Researcher: The target is Exported protein, from Bordetella.

Target sequence: MLRPIATALFAMAALPAQSDPISIKPGQAAVLVSYYELRGCQALAAPRLRLTQTATLGKATVVGSKHTISASGHCGHINAPVAQVIYRADKTGRERISWETRFQTRGRAPETGSADIIVLP

Starting minibinder sequence: DDDIDEEEFIFATELMKEVVKELRKELGKHGIPAGALGAAEYYEYSKNSKEFIFILRFLNKKGEEKSVQVVINKNSKFSKTFKFTLDIILDLQ

A model of the two together, with the target as the first chain:
């Protein structure tokens, strides 16, 4: 008897709204968000990320890679495609980066996200 | 889609061809073989921002598959596009 996994859905639902800004210095880079998608234990193509509010104090873009992830339950480790928003800081100040995520899973609504950035002297 | 300006699309594709050509040369100076970087793949046109989005796929030094999206509009400059893209590719090694 295993209880599937409203727990995995909990983790997704429990992600906080971005309340803490990301602090970074000029010349440094940060990963603002990472997405991957599984169906069961099988990796799907990474969700499609699109920037909707881009950087003005630096540069932001979407990158892709493959990562080994620890999937829940019996899946162990899975090598999955990951989409990420990367920010490289240039000028000091504050700004917000926003994106939209479209998932490979049919019927899953797009999600929006954002990160507040503080570029310190 | 039907609102795509053919001259702007040709500009964007030609710019990306030149960026990839120069990236391969510069990456060679960093010990990265030319075959590690694929040709630019047209991915999407964003009508609201009038931007063409390309994907560059590459293998890093660890043999891991990576990609980076490159955004081109009519005002894009070779030098800025090249430098930003190079920096990201080197960061992902």
């Amino acid at each position: 008897m295993l209880r599937p996994i409203a727990t995995a859905l909990f983790a997704m639902a429990a992600l906080p709204a971005q309340s803490d800004p990301i602090s970074i210095k000029p010349g440094q880079a940060a990963v603002l968000v990472s997405y991957y998608e599984l169906r069961g234990c099988q990796a799907l193509a990474a969700p499609r990320l699109r920037l909707t509010q881009t950087a003005t104090l630096g540069k932001a873009t979407v990158v892709g890679s493959k990562h080994t992830i620890s999937a829940s339950g019996h899946c162990g480790h899975i090598n999955a495609p990951v989409a990420q928003v990367i920010y490289r800081a240039d000028k000091t100040g504050r700004e917000r980066i926003s994106w939209e995520t479209r998932f490979q899973t049919r019927g899953r609504a797009p999600e929006t996200g954002s990160a507040d950035i503080i570029v310190l002297p | 889609d039907d609102d795509i300006d053919e001259e702007e699309f040709i500009f964007a594709t030609e710019l990306m061809k030149e960026v990839v050509k120069e990236l391969r040369k510069e990456l060679g100076k960093h010990g990265i073989p030319a075959g590690a970087l694929g040709a630019a793949e047209y991915y999407e046109y964003s009508k609201n921002s009038k931007e063409f989005i390309f994907i560059l796929r590459f293998l890093n030094k660890k043999g891991e598959e990576k990609s980076v999206q490159v955004v081109i509009n009519k005002n894009s400059k070779f030098s800025k596009t090249f430098k930003f893209t190079l920096d990201i590719i080197l960061d992902l090694q």

Modeller: All the structures and binding effects here are computed, and none is measured.

Researcher: The first round is S67Q, in the binder's third strand. Ser67 pairs backbone to backbone with target Gly64 and also hydrogen-bonds to it through its side chain. What is the impact on binding strength?

Modeller: Predicted binding strength decreases, so Ser67 stays. The variant has no reliable pose to inspect, but serine's short reach may suit a spot so near the target's backbone.

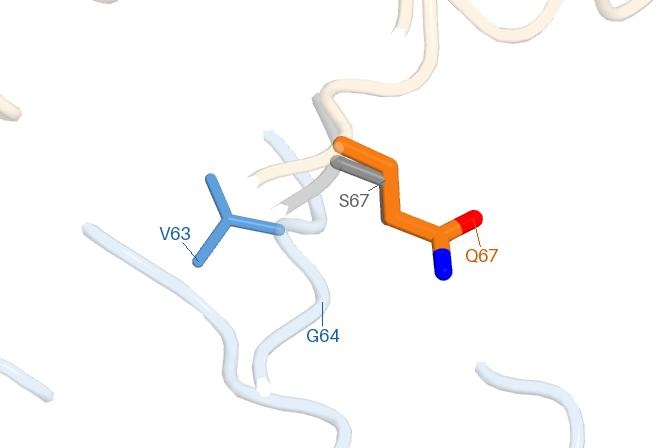
S67Q beside target Val63 and Gly64, with the old side chain in gray, the new one in orange and target residues in blue. Only one of the repeated predictions is pictured each time, with dashes for its possible hydrogen bonds; the description keeps to bonds found in a majority of the models.

Researcher: In the binder's first strand, Tyr43 lies against target Arg48 and hydrogen-bonds to it. Does Y43E hurt or help?

Modeller: It is predicted to help greatly, and this becomes the best design so far. Glu43 forms a salt bridge with Arg48, and that charge pairing probably drives the gain. Elsewhere, binder Glu44 gains a salt bridge with target Arg102, and binder Gln69 a hydrogen bond to the backbone of target Leu49.

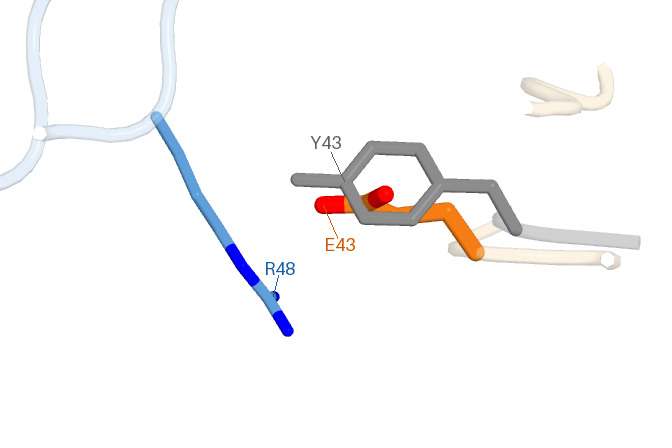
Y43E shown with target Arg48.

Researcher: Besides reaching Leu49, Gln69 in the binder's third strand makes backbone hydrogen bonds with target Thr61 and Val62, and rests on Val62. Should Q69E be avoided?

Modeller: Yes, predicted binding drops, so Gln69 stays. Glu69 keeps the Thr61 and Val62 contacts and gains a salt bridge with target Arg50, but loses the Leu49 bond. Binder Glu44 also switches from target Arg102 to Arg50. Glutamate lacks the amide's hydrogen-bond donor, which may matter more here than added charge.

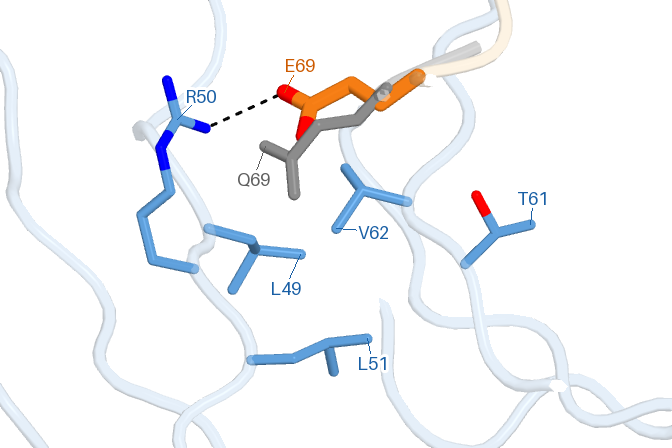
Q69E among target Leu49, Arg50, Thr61 and Val62.

Researcher: Glu44, in the binder's first strand, forms salt bridges with target Arg48 and Arg102. Does the E44S variant bind less well than the best design so far?

Modeller: Yes, far less well in the prediction, and the edit is dropped. Ser44 makes no lasting contact with the target, presumably because a short, neutral side chain cannot hold those arginines.

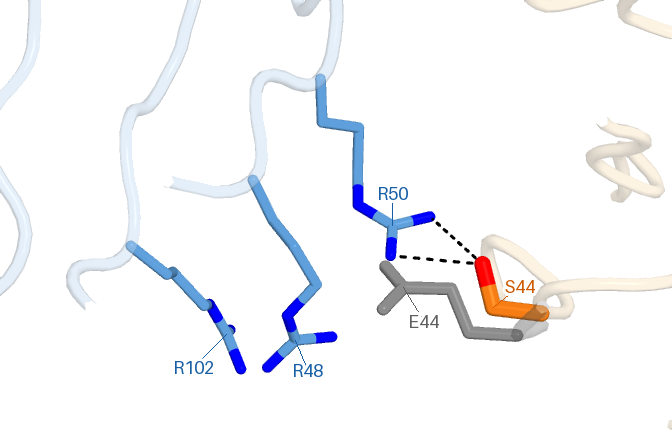
E44S near target Arg48, Arg50 and Arg102.

Researcher: Q69L puts leucine in place of the binder glutamine that bonds to target Leu49, Thr61 and Val62. How does binding strength respond?

Modeller: Computed binding strength falls sharply, so glutamine remains. No dependable bound arrangement emerges. Leucine's side chain cannot hydrogen-bond to the Leu49 backbone, which may be part of the cost.

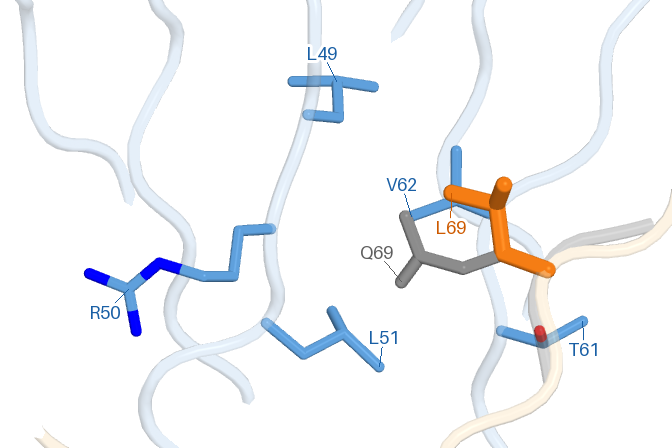
Q69L laid onto the earlier design's pose, near target Leu49, Arg50, Thr61 and Val62.

Researcher: In the binder's second helix, Phe84 rests against target Lys59 and Thr61. Does F84M help or hurt?

Modeller: It hurts predicted binding and is not kept. Met84 touches Lys59 but no longer Thr61, and binder Gln69 loses its backbone bond to Thr61. The flexible chain seems to give up some of the ring's packing while offering nothing in return.

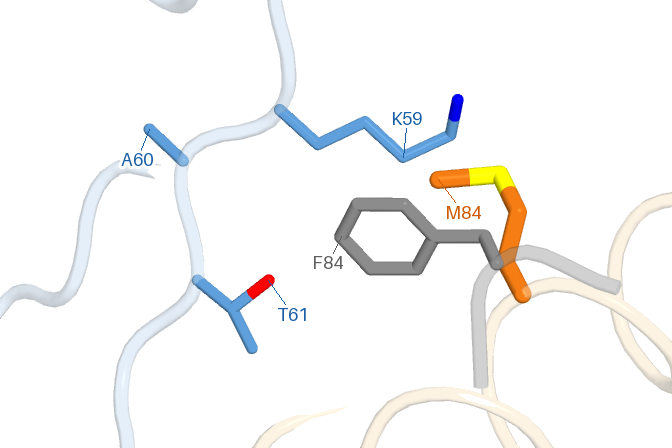
F84M beside target Lys59, Ala60 and Thr61.

Researcher: On the same helix, binder Ile88 sits against target Thr61. Is I88L an edit to avoid?

Modeller: Yes, modelled binding weakens, so Ile88 stays. Leu88 still touches Thr61 and also reaches target Val63, so the contacts do not explain the loss.

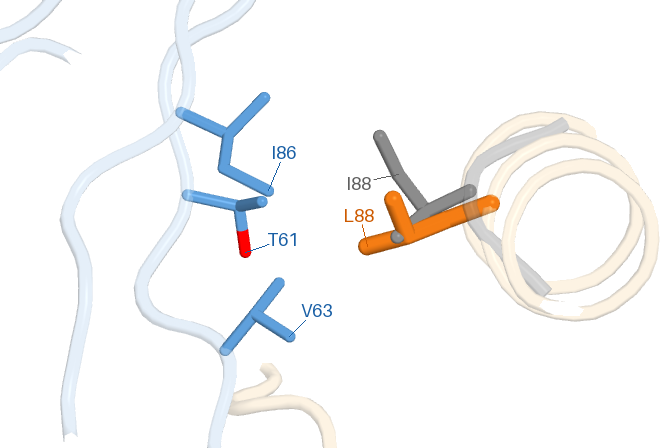
I88L with target Thr61, Val63 and Ile86.

Researcher: The next round is E44D/E65V. Binder Glu44 pairs with target Arg48 and Arg102, while Glu65, in the binder's third strand, only grazes target Gly64, Ser65 and Lys66. Does this variant bind less well than the best design so far?

Modeller: Yes, it is expected to bind much less well, and neither edit is kept. Its placement on the target is uncertain. Aspartate may be too short to span the arginines, but the effects of the two edits cannot be separated.

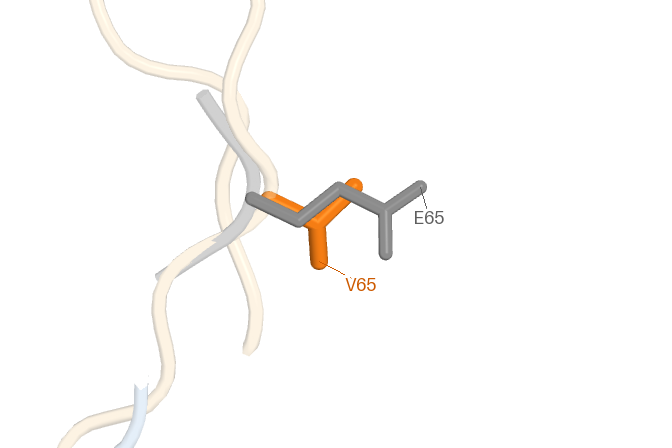
E65V laid onto the earlier design's pose, with no target residue close enough to draw.

Researcher: F84V/I88A shrinks two residues of the binder's second helix: Phe84, against target Lys59 and Thr61, and Ile88, against Thr61. What happens to binding strength?

Modeller: It is predicted to decrease, so both edits are set aside. Val84 touches only Lys59, Ala88 still meets Thr61, and binder Gln69 loses its backbone bond to Thr61. Thinner packing is a plausible cause, though neither edit can be singled out.

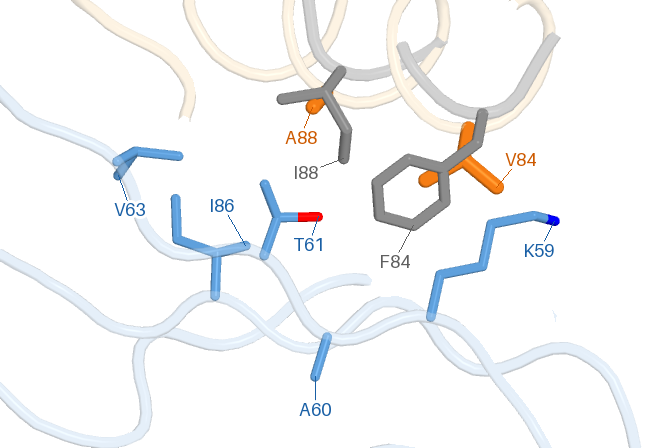
F84V/I88A facing target Lys59, Thr61, Val63 and Ile86.

Researcher: Q69F puts an aromatic ring where binder Gln69 bonds to target Leu49, Thr61 and Val62. Does it hurt or help?

Modeller: It hurts badly in the prediction, and Gln69 is retained. With no trustworthy pose, I can only infer that a bulky ring lacking a hydrogen-bond donor fits poorly against the target's backbone.

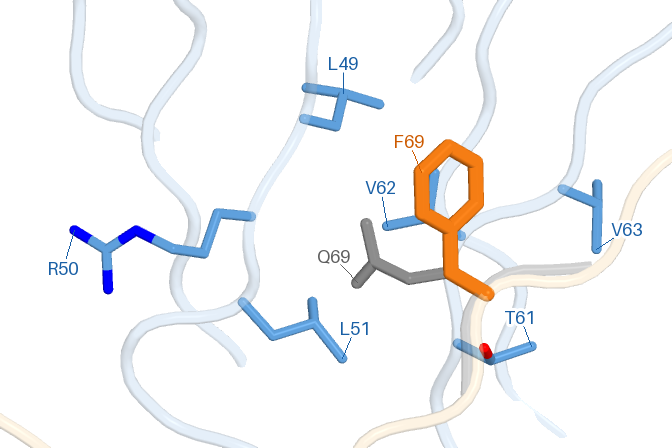
Q69F overlaid on the earlier design's pose, near target Leu49, Arg50, Thr61 and Val62.

Researcher: Binder Glu43 has its salt bridge with target Arg48. Should E43W be avoided?

Modeller: Yes, computed binding drops steeply, so Glu43 stays. Trp43 lies against Arg48, but the salt bridge is gone. Together with the earlier tyrosine, this suggests that the arginine is better matched by a negative charge than by an aromatic face.

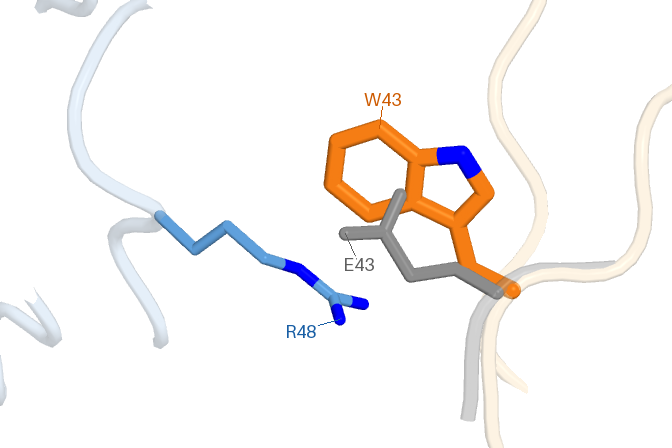
E43W next to target Arg48.

Researcher: Leu92, near the end of the binder's second helix, contacts target Val63. Does L92W bind less well than the best design so far?

Modeller: Yes, its predicted binding is far weaker, and Leu92 remains. Trp92 touches target Ile86 as well as Val63, so no lost contact accounts for this. The large ring may simply be hard to accommodate.

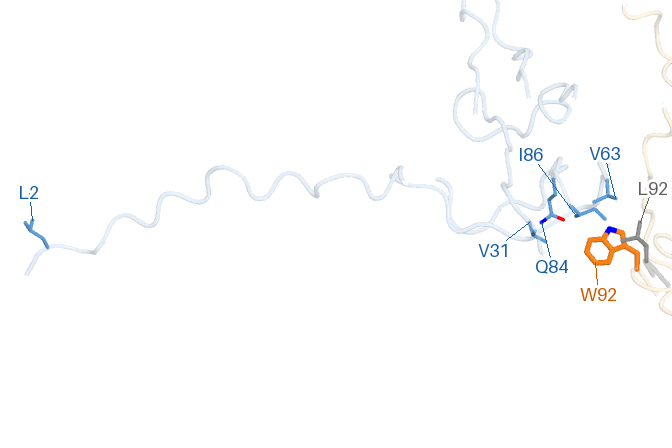
L92W among target Val31, Val63, Gln84 and Ile86.

Researcher: Now take S46D/F84D. Ser46, in the binder's first strand, only brushes target Arg50, and binder Phe84 leans on target Lys59 and Thr61. What is the effect on binding strength?

Modeller: Predicted binding strength increases, and both edits join Y43E in the best design so far. Asp46 lies against Arg50 and Asp84 against Lys59, each forming a salt bridge, although binder Gln69 loses its backbone bond to Thr61. Matching these positive charges probably outweighs losing the ring, but each edit's share is unknown.

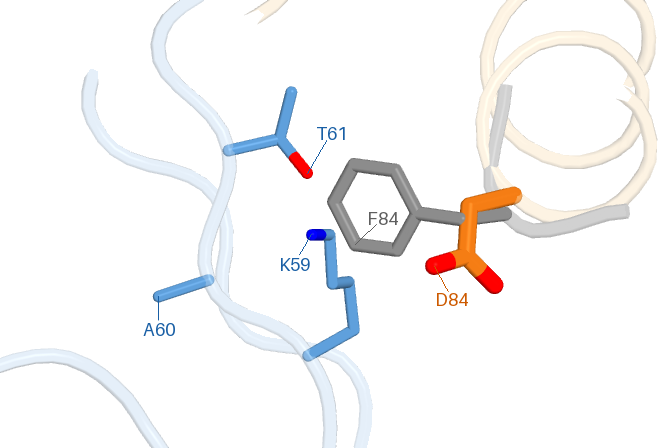
F84D beside target Lys59, Ala60 and Thr61.

Researcher: S67Q comes up on this new background, where binder Ser67 still bonds to target Gly64 through backbone and side chain. Does it help or hurt here?

Modeller: It again hurts modelled binding, so serine stays. Gln67 keeps the backbone pairing and rests on Gly64, but the side-chain hydrogen bond disappears, as does binder Ile53's contact with target Arg50. The small hydroxyl appears better placed to reach that backbone.

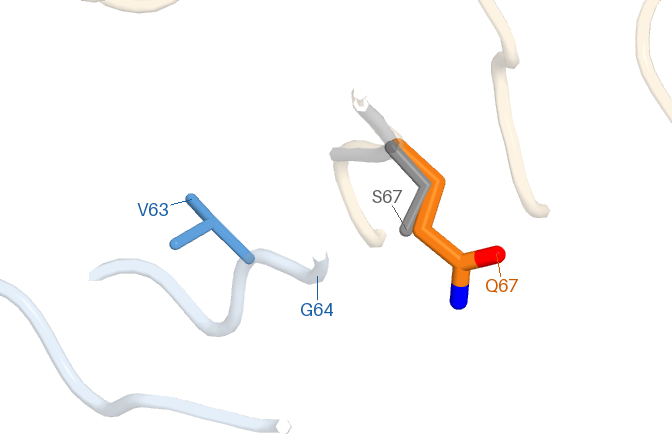
S67Q with target Val63 and Gly64.

Researcher: Binder Gln69 now bonds to the backbone of target Leu49, and pairs with and rests on target Val62. Should Q69Y be avoided?

Modeller: Yes, expected binding falls a long way, and the edit is discarded. The variant cannot be placed with confidence. Tyrosine can donate a hydrogen bond, but its long, rigid ring probably cannot put the donor where glutamine does.

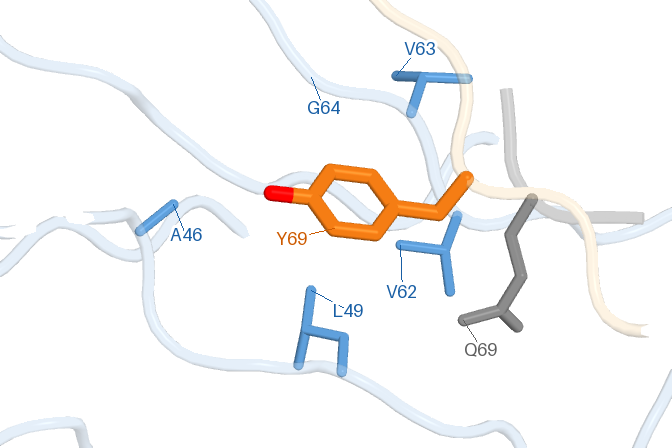
Q69Y near target Ala46, Leu49, Val62, Val63 and Gly64.

Researcher: V68M/Q69I changes neighbours in the binder's third strand. Val68 has only glancing contact with target Thr61, Val62 and Val63, while Gln69 holds target Leu49 and Val62. Does this bind less well than the best design so far?

Modeller: Yes, far less well as modelled, so neither edit carries forward. Met68 still hardly meets the target. Ile69 keeps the Val62 contacts and makes a backbone bond to Thr61, but loses Leu49. The salt bridges from binder Glu44 to target Arg102 and binder Asp84 to target Lys59 also go, along with binder Ile53's contact with target Arg50, suggesting a wider shift in the interface.

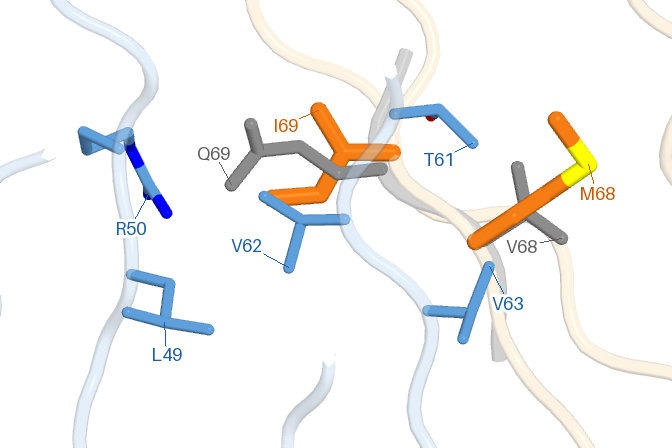
V68M/Q69I opposite target Leu49, Arg50, Thr61, Val62 and Val63.

Researcher: What does Q69I alone do to binding strength, replacing that same binder glutamine against target Leu49 and Val62?

Modeller: Predicted strength decreases greatly, and Gln69 stays. There is no convincing pose this time, but isoleucine is enough for a large loss without V68M. Every replacement tried here fits the idea that the site needs an amide positioned to reach the Leu49 backbone.

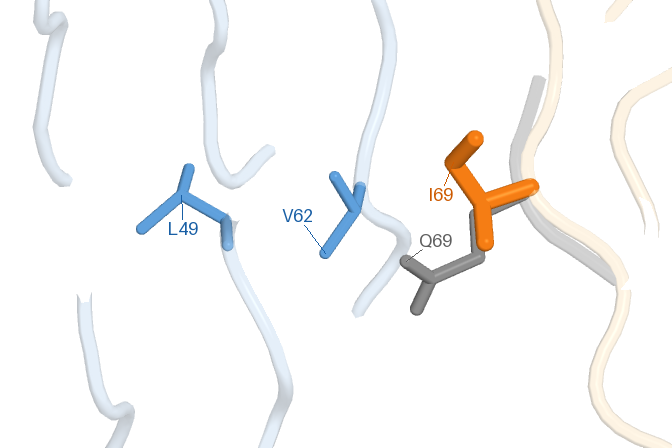
Q69I laid onto the earlier design's pose, beside target Leu49 and Val62.

Researcher: Binder Glu43 lies along target Arg48 and forms a salt bridge with it. Does E43R hurt or help?

Modeller: It is predicted to hurt severely, so Glu43 is kept. Arg43 still touches Arg48, but now brings positive charge close to positive charge, probably turning attraction into repulsion.

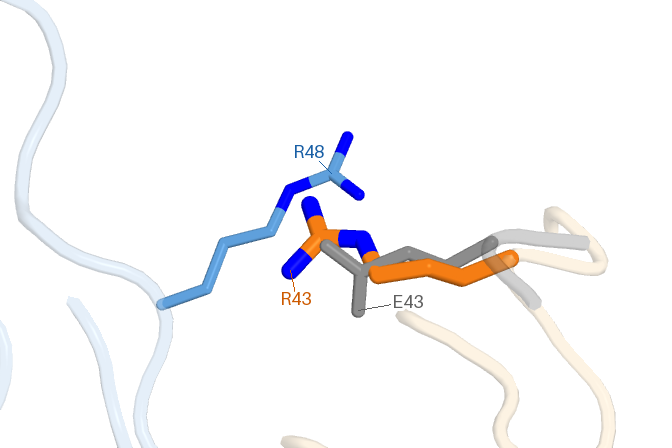
E43R alongside target Arg48.

Researcher: Asp91, in the binder's second helix, forms a salt bridge with target Arg88. Should D91L be avoided?

Modeller: No, it boosts predicted binding and is carried forward. Leu91 rests against Arg88, and binder Ile88 gains contact with target Val63 and Ile86. Better nonpolar packing probably repays the lost salt bridge, especially as binder Asp87 pairs with Arg88's charge in this design.

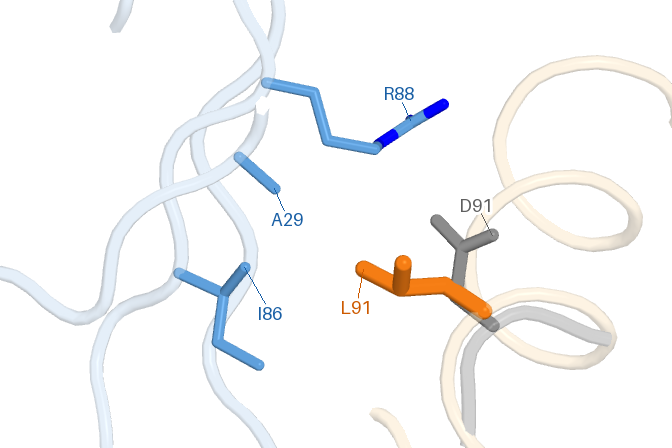
D91L near target Ala29, Ile86 and Arg88.

Researcher: Which design is best overall?

Modeller: The one carrying Y43E/S46D/F84D/D91L. It is predicted to bind far better than the start, and its interface is modelled with confidence.

Final sequence: DDDIDEEEFIFATELMKEVVKELRKELGKHGIPAGALGAAEYEEYDKNSKEFIFILRFLNKKGEEKSVQVVINKNSKFSKTFKDTLDIILLLQ

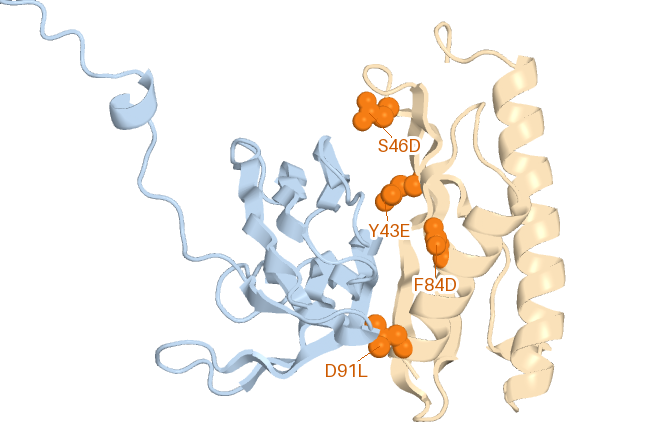
The whole final complex, with the target in pale blue, the binder in pale orange and the Y43E/S46D/F84D/D91L side chains as orange spheres.

Researcher: What does this target want from a binder?

Modeller: The predictions favor acidic side chains facing its basic strand residues: binder Glu43 at target Arg48, and binder Glu44 at target Arg48 and Arg102. Binder Asp46 and Asp84, supported only as a pair, extend that pattern to target Arg50 and Lys59.

They also favor backbone pairing along the binder's third strand, reinforced by polar side chains of suitable length. Binder Ser67 bonds to target Gly64, and binder Gln69 pairs with target Val62 while its amide reaches target Leu49. On the binder's second helix, they favor medium-sized aliphatic residues, with Ile88, Leu91 and Leu92 covering target Thr61, Val63, Ile86 and Arg88.

In the binder, they argue against aromatic or positive residues at 43, serine at 44, glutamine at 67, leucine at 88, tryptophan at 92, and replacing Gln69. Trimming Phe84 to a smaller nonpolar residue also looks unfavorable. A salt bridge is not always the preferred contact: the predictions put glutamine ahead of glutamate at 69, and leucine ahead of aspartate at 91.